The target was an ABM domain-containing protein from Eurotiales.

Target sequence: MYGVTEIAFAPLRKDICLTDPNSDAYKTLTEKALKLIKGWKGCQRIYWGVEIENPDRLRLFVDWDSMEVHNEANKDPAYLPAVIPIGSVCSGPHTVYHARFQPHPPVVLVEAPVTEVMTTYYPADYSADDQKKYHNSTTKFLEACRSLDGGCLSCTSGWVDEVQEIEGEKLKAYVALLGWKSVDHHLAFRETASFKKLIEGMDQPRDWEKMEAVHVKVTEYNG

Starting minibinder: SKEAIIEMFEAFVEALREPEKNVGLLEIYKEKVQELLRVHLKELEPEERRELIESMIETLRGTEEEVKDHPEVKEIVEDVIETLEELLREV

Predicted complex (target, then binder):
């Protein structure tokens, strides 16, 4: 049985440098929060860092054995002391949801120096067959991107378990992670004839209702 | 366990001591803290439960100086105290 990936993000306080190992914020996050989470029963891996486009935004990825394991942690009063120190480096509320990446774990986060996080949103009543068809089509596209010269280094993708509510509309979210040498390499690849031909050859029109994309620079917490 | 309840409560109180920094966090987690207190304090024997609840109320009231200029956080403190007082009456 493979697990699920918790994806969490929040705005950071303005006066901190989360990536400086000597900062109070770095020490608070790693020594008080991530240490406890990593030691929690059923926590597999933790990846953390910031968005490149928005370096004042925390990005946290946590691999759990299952949704049930993470839900049980949230019911245990011993777990809240890990969450509170994360909030102390943030200036606002967290967004949290869980993706079922295939393949799992999302090794792209450690295999590439930069990871593109592309989130797309569809009607919440997208059938199981439509979800499977979309995942299969996306997997073929991502594999083609990986195989092309200058393409992505690694990739994974999957559906988000939680129905999202955005501006009063209920939406089903899908996340793709693509590894790049840099943001500039990604942008250059999108300008190639090979990529343009690949995107034109996709079997179905894009029908997402909303799309969000950012790049993150994360590292694995090892204790 | 009793130790886990105490550790959770102490982490919440520590956040209260820096109200400007933590108001957003405290608003999100107030209801979670209240829920966990309601569920897990009832697992203690009545005398032990009473003593712990009274100690928690005293600790929260002791944050008055830190929170007096932050109405949103002051309300959070008052809400958690009210929850604890309800639990104390049920002992």

All structures and binding changes described here were computed, and none was confirmed by measurement.

The first variant changed the binder's methionine 8 to isoleucine and alanine 11 to phenylalanine, both in helix 1. Met8 had rested on target Pro77 and Leu80, and Ala11 on Pro81. The pair was a predicted setback. No reliable pose emerged, and neither mutation could be singled out.

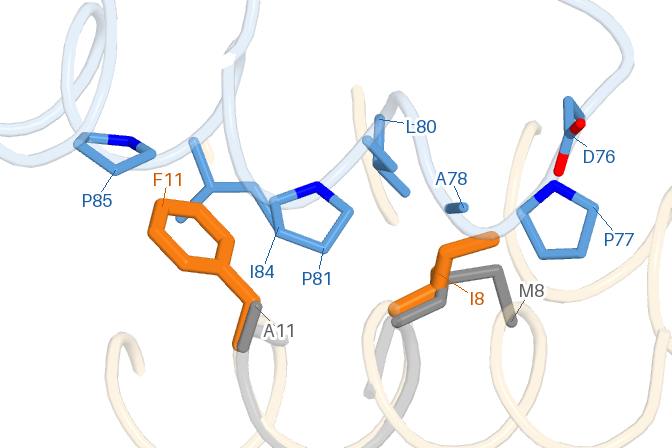
Methionine 8 to isoleucine and alanine 11 to phenylalanine, overlaid on the earlier pose near target Pro77, Leu80 and Pro81 (old side chains gray, new orange, target blue). The close-ups each come from a single predicted structure, whose polar contacts are dashed; the text counts only contacts that most of the models share.

Next came valine 23 to proline, in the binder's loop, and leucine 36 to asparagine, in helix 2. Val23 had no lasting contact, while Leu36 lay against target Lys75 and Pro77. The model expected greatly improved binding, and this became the baseline. Pro23 reached target Ser91, and Asn36 kept only Pro77. Binder Leu25 traded target Ile84 for Pro93, binder Tyr29 left Leu80, and binder Lys21 lost its backbone hydrogen bond to target Arg13. Proline may have stiffened the loop favorably, though neither mutation was isolated.

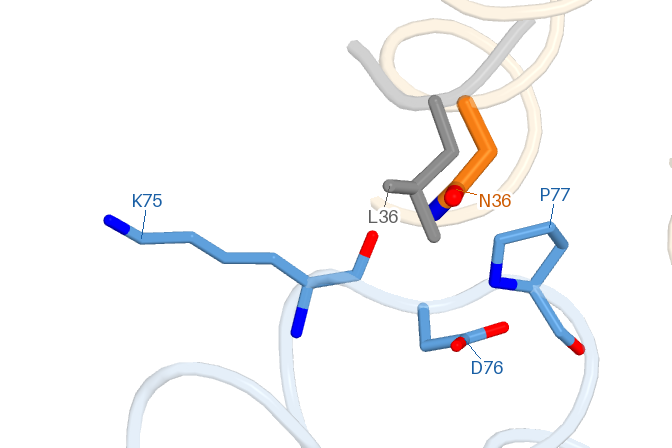
Leucine 36 to asparagine, beside target Lys75 and Pro77.

Isoleucine 5 to tryptophan was paired with asparagine 22 to leucine. Ile5, in helix 1, had grazed target Pro77, and Asn22, in the loop, had brushed Ile84, Gly87 and Ser88. In the prediction this binder fell far short of the baseline. It could not be placed with confidence; perhaps tryptophan was too bulky beside Pro77.

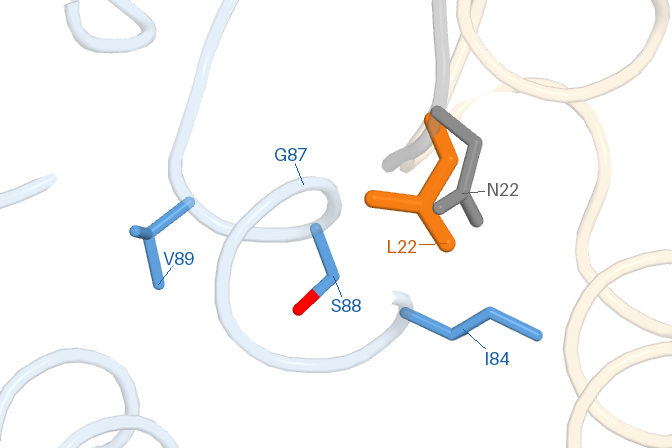
Asparagine 22 to leucine, overlaid on the earlier pose near target Ile84, Gly87 and Ser88.

Leucine 25 to glutamate put a charge where the loop met target Gly87 and Pro93. Predicted binding stayed about flat, and leucine was retained. Glu25 held Pro93 and hydrogen-bonded to target His94, which may have offset losing Gly87 and binder Pro23's contact with Ser91.

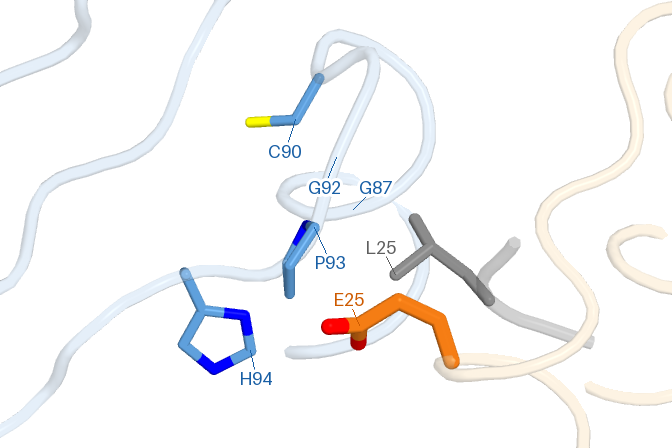
Leucine 25 to glutamate, with target Gly87, Pro93 and His94.

Methionine 8 to isoleucine was then tried alone, over target Pro77 and Leu80. The computed result was a large loss of binding, with no dependable pose. A side chain branched close to the backbone probably could not reproduce methionine's flexible reach.

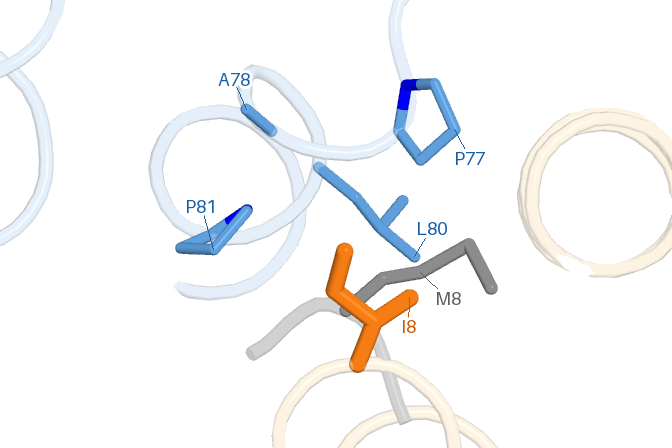
Methionine 8 to isoleucine, facing target Pro77 and Leu80.

Further along helix 1, glutamate 14 to valine accompanied alanine 15 to aspartate. Glu14 had no regular partner on the target, and Ala15 just reached target Ile84. This was a major predicted setback. The placement was uncertain, but a carboxylate beside hydrophobic Ile84 would plausibly have been costly.

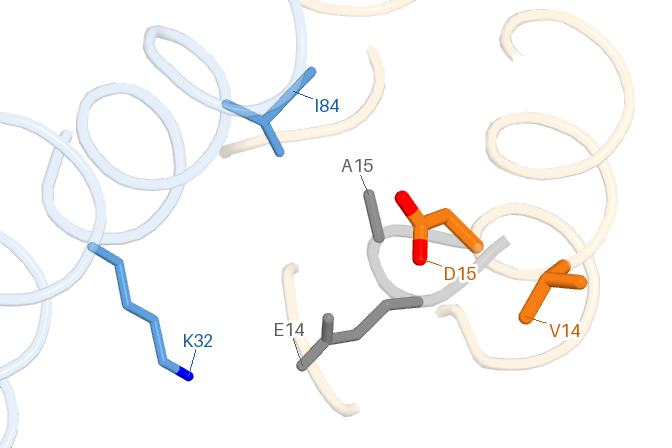
Glutamate 14 to valine and alanine 15 to aspartate, with the target's Lys32 and Ile84.

Alanine 4 to isoleucine and isoleucine 5 to leucine altered the start of that helix, where Ala4 sat on target Ala78 and Ile5 skimmed Pro77. The model expected sharply diminished binding. Yet Ile4 contacted Pro77 and Ala78, and Leu5 lay against Pro77, so the contacts did not explain the loss.

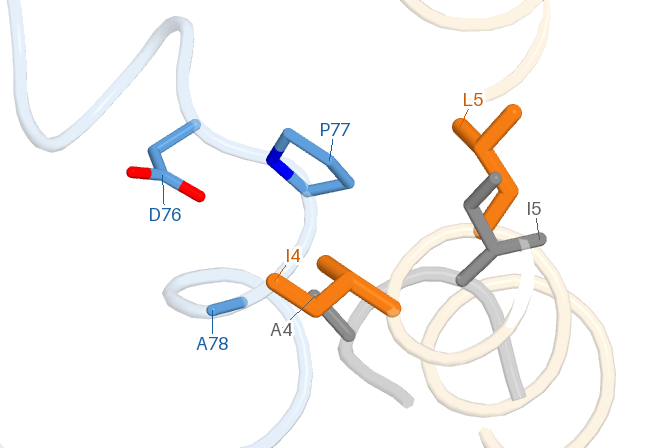
Alanine 4 to isoleucine and isoleucine 5 to leucine, by target Pro77 and Ala78.

Asparagine 22 to phenylalanine replaced the loop residue that lightly touched target Ile84, Gly87 and Ser88. This binder far outperformed the baseline in predicted binding and took its place. Phe22 settled against all three residues. Glycine leaves an opening on a helix surface, and the flat ring probably covered it better than a short amide could.

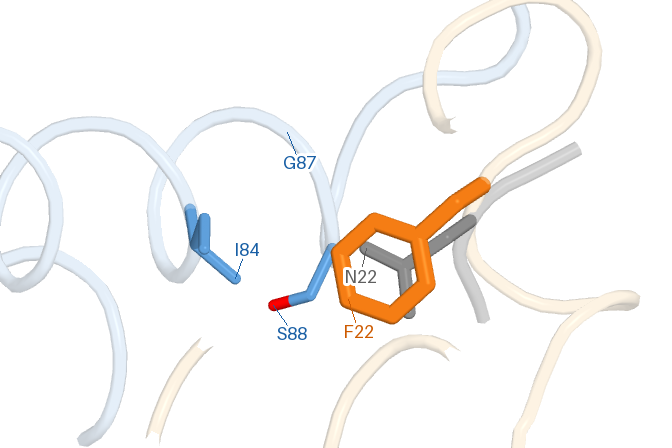
Asparagine 22 to phenylalanine, with target Ile84, Gly87 and Ser88.

Phenylalanine 22 to proline came with leucine 25 to isoleucine. Phe22 had covered target Ile84, Gly87 and Ser88, and Leu25 had met Gly87, Gly92 and Pro93. Modelled binding went down steeply. Pro22 contacted target Ser91, which Pro23 lost; Ile25 added target Cys90; and binder Tyr29 hydrogen-bonded to the Ile84 backbone. These gains apparently could not make up for a reshaped loop without its aromatic ring.

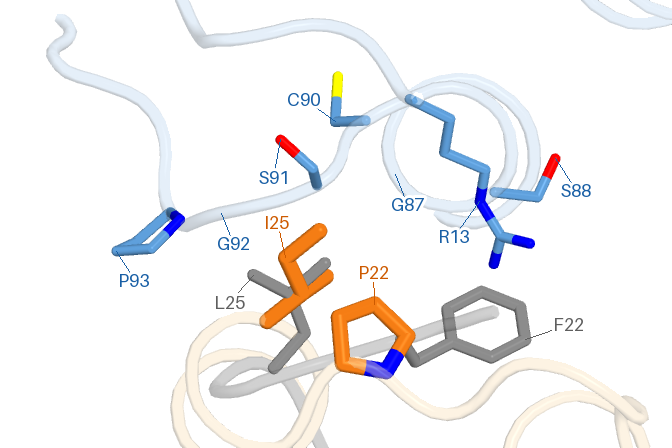
Phenylalanine 22 to proline and leucine 25 to isoleucine, near target Gly87, Cys90, Ser91 and Pro93.

Another variant combined phenylalanine 12 to aspartate with phenylalanine 22 to tyrosine. Phe12, in helix 1, had only grazed target Ile84, part of the patch under Phe22. The predicted result was a severe loss of binding, without a trustworthy pose. Charge at a hydrophobic position was a plausible cause, leaving tyrosine's own effect unknown.

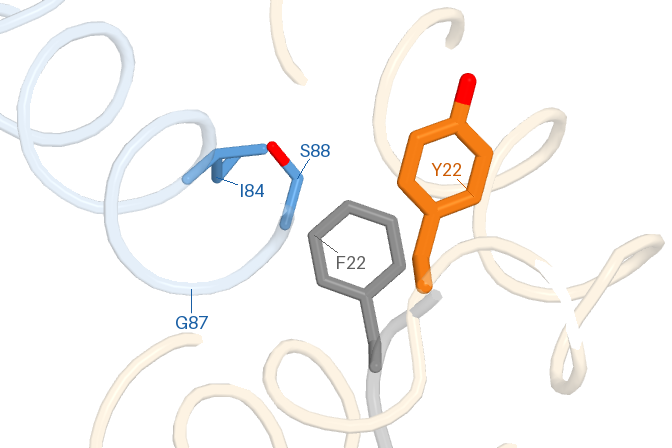
Phenylalanine 22 to tyrosine, near target Ile84, Gly87 and Ser88.

Phenylalanine 12 to methionine changed only that glancing neighbor of target Ile84. It was a large predicted setback, and no clear binding mode emerged. With so little target contact, the ring may have mattered mainly for supporting the binder's own fold.

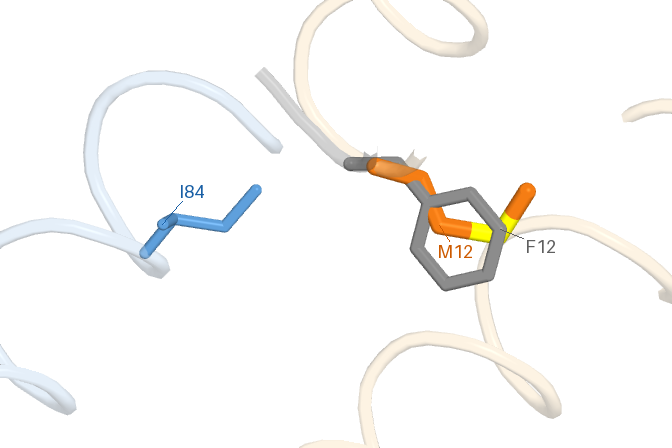
Phenylalanine 12 to methionine, beside target Ile84.

Alanine 4 to serine was joined with phenylalanine 22 to proline. Ala4 had rested on target Pro77 and Ala78, and Phe22 on Ile84, Gly87 and Ser88. The model expected much weaker binding. Ser4 kept both partners, but Pro22 only brushed target Ser91, and binder Pro23 again lost that contact. Both variants with Pro22 had given up the same patch, which made proline the likelier cause.

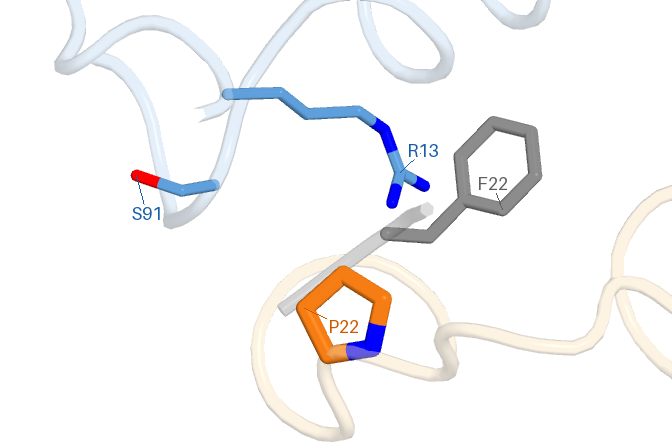
Phenylalanine 22 to proline, with the old binder overlaid on the new pose near target Arg13 and Ser91.

Alanine 11 to glycine and lysine 32 to histidine involved helices 1 and 2, where Ala11 met target Pro81 and the binder's Lys32 lay along target Leu80. This variant bound far less well than the baseline in the prediction, and had no convincing pose. Glycine may have loosened the helix, or histidine may have lacked lysine's reach.

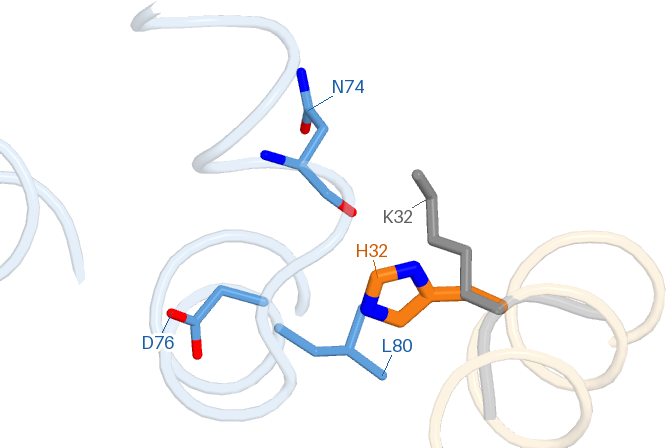
Lysine 32 to histidine, overlaid on the earlier pose near target Asn74 and Leu80.

Alanine 4 to glycine came with asparagine 36 to leucine, a return to the starting residue. Ala4 had contacted target Pro77 and Ala78, and Asn36 had touched Pro77. Predicted binding went up, and both mutations entered the baseline. Gly4 only skimmed its old partners, Leu36 lay against target Lys75, and binder Lys32 gained a hydrogen bond to the backbone of target Asn74. Leucine may have suited the aliphatic stretch of Lys75, or the missing methyl group may have let the helices settle; the two effects could not be separated.

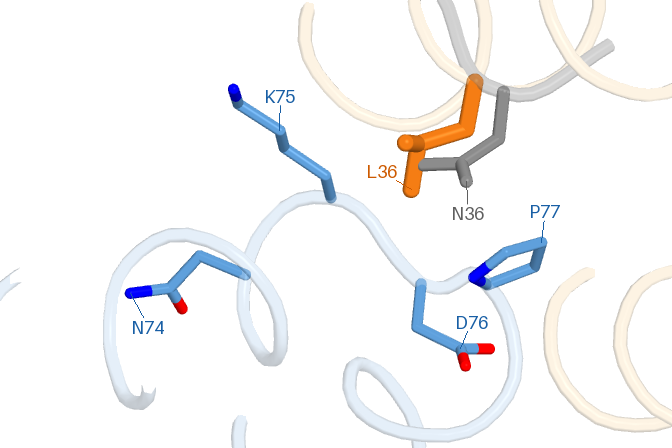
Asparagine 36 to leucine, with target Asn74, Lys75 and Pro77.

Glutamate 7 to alanine was tried with phenylalanine 22 to glutamine. Glu7, in helix 1, had just reached target Ala78 and Pro81, while Phe22 covered Ile84, Gly87 and Ser88. The computed result was essentially no change in binding, so the baseline stood. Ala7 grazed Pro81, and Gln22 touched the ring's three partners only lightly. Binder Leu25 also lost target Gly92, and binder Lys32 lost Leu80. These thinner contacts did not explain the tie: either glutamine was an adequate substitute, or removing Glu7 offset its cost.

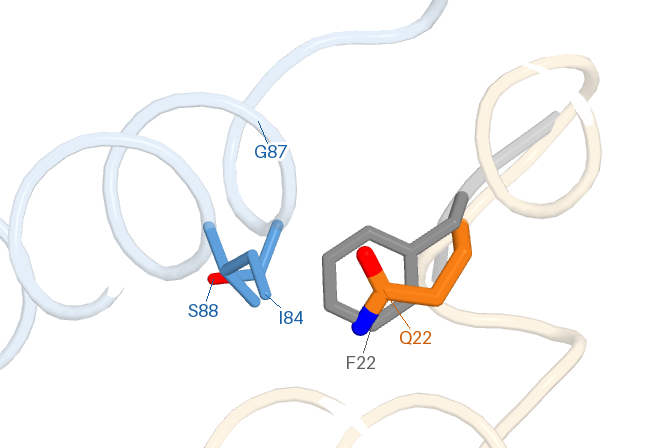
Phenylalanine 22 to glutamine, by target Ile84, Gly87 and Ser88.

Alanine 15 to glycine and leucine 36 to isoleucine followed. Ala15 had brushed target Ile84, and Leu36 had leaned on Lys75. Together they were a serious predicted setback. Gly15 had no lasting contact, Ile36 met target Pro77 in place of Lys75, and binder Lys32 lost both Leu80 and its hydrogen bond to Asn74. Each new residue favors a helix less than the one it replaced, which may have unsettled the binding face.

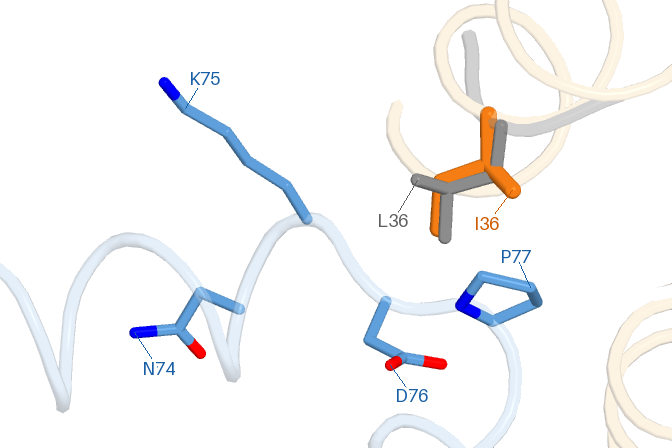
Leucine 36 to isoleucine, beside target Asn74, Lys75 and Pro77.

Glycine 4 to isoleucine and phenylalanine 12 to isoleucine changed two light contacts in helix 1, the first with target Pro77 and Ala78, the second with Ile84. The model expected greatly reduced binding and could not place the binder reliably. Earlier variants with Ile4, or without Phe12, had also fared badly, so either mutation could have been responsible.

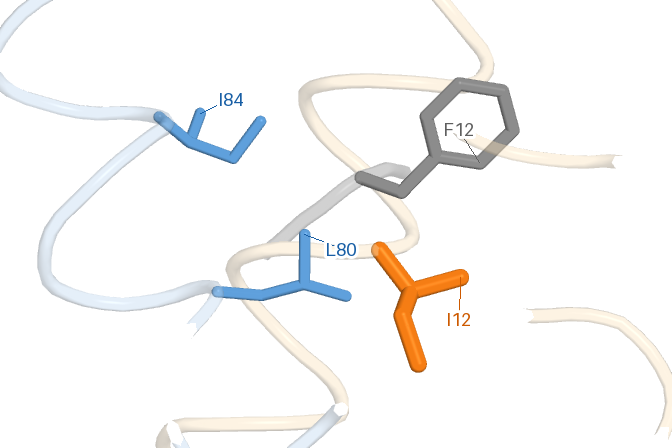
Phenylalanine 12 to isoleucine, near target Leu80 and Ile84.

Methionine 8 to phenylalanine was combined with tyrosine 29 to isoleucine. Met8 lay on target Pro77 and Leu80, and Tyr29, in helix 2, on Ile84. This binder trailed the baseline by a wide margin in predicted binding, and its pose was uncertain. A rigid ring may have fitted poorly where methionine could bend, though losing tyrosine's cover of Ile84 could also have contributed.

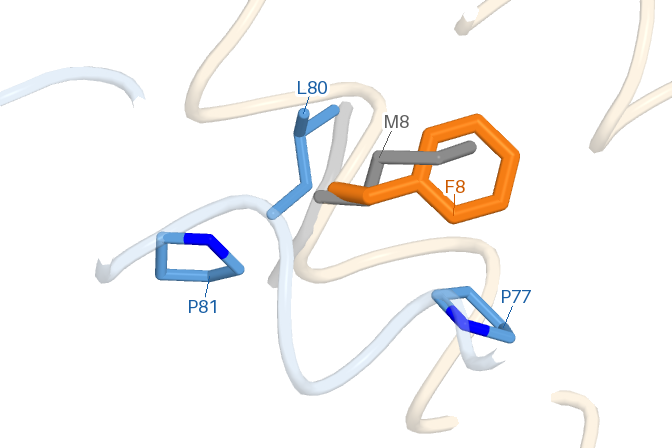
Methionine 8 to phenylalanine, facing target Pro77, Leu80 and Pro81.

The best design was the variant that introduced Gly4 and restored Leu36. It differed from the start by alanine 4 to glycine, asparagine 22 to phenylalanine and valine 23 to proline, and was predicted to bind far better, with a confidently modelled interface.

Final minibinder: SKEGIIEMFEAFVEALREPEKFPGLLEIYKEKVQELLRVHLKELEPEERRELIESMIETLRGTEEEVKDHPEVKEIVEDVIETLEELLREV

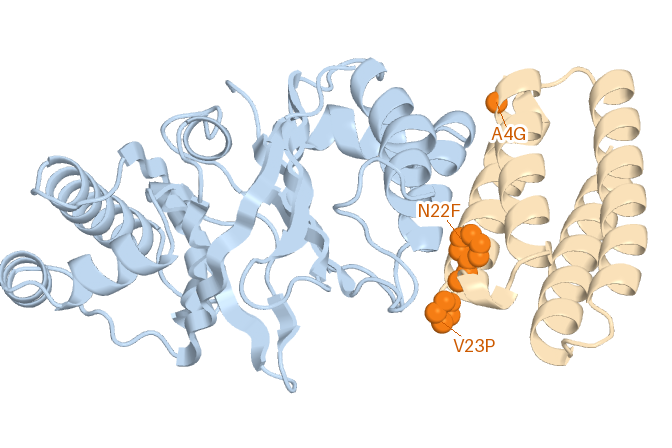
The final complex, with the target pale blue, the binder pale orange and the side chains that differ from the start as orange spheres.

The predictions favored a largely nonpolar binder face along the target's helical stretch from Asn74 to Ser88 and the loop running on to Pro93. In binder helix 1, that meant flexible Met8 on target Pro77 and Leu80, Ile5 on Pro77, small Ala11 on Pro81, very little bulk at position 4, and Phe12 and Ala15 kept near Ile84. In the binder's loop, Phe22 over target Ile84, Gly87 and Ser88 gave the only gain traced to a single mutation, although glutamine matched it when paired with Ala7. Pro23 met target Ser91, while Leu25, for which glutamate was tolerated, shared Pro93 with binder Ile28. Along helix 2, the favored design set Tyr29 on target Ile84 and Leu36 on Lys75, with Lys32 and His40 hydrogen-bonding to the target backbone at Asn74 and Lys75, respectively.

The predictions argued most directly against replacing binder Met8 or Phe12, where single mutations were costly. They also disfavored variants with isoleucine at 4 or 36, large rings at 5 or 11, glycine at 11 or 15, aspartate near target Ile84, or proline at 22, though each of these was seen only alongside a second mutation.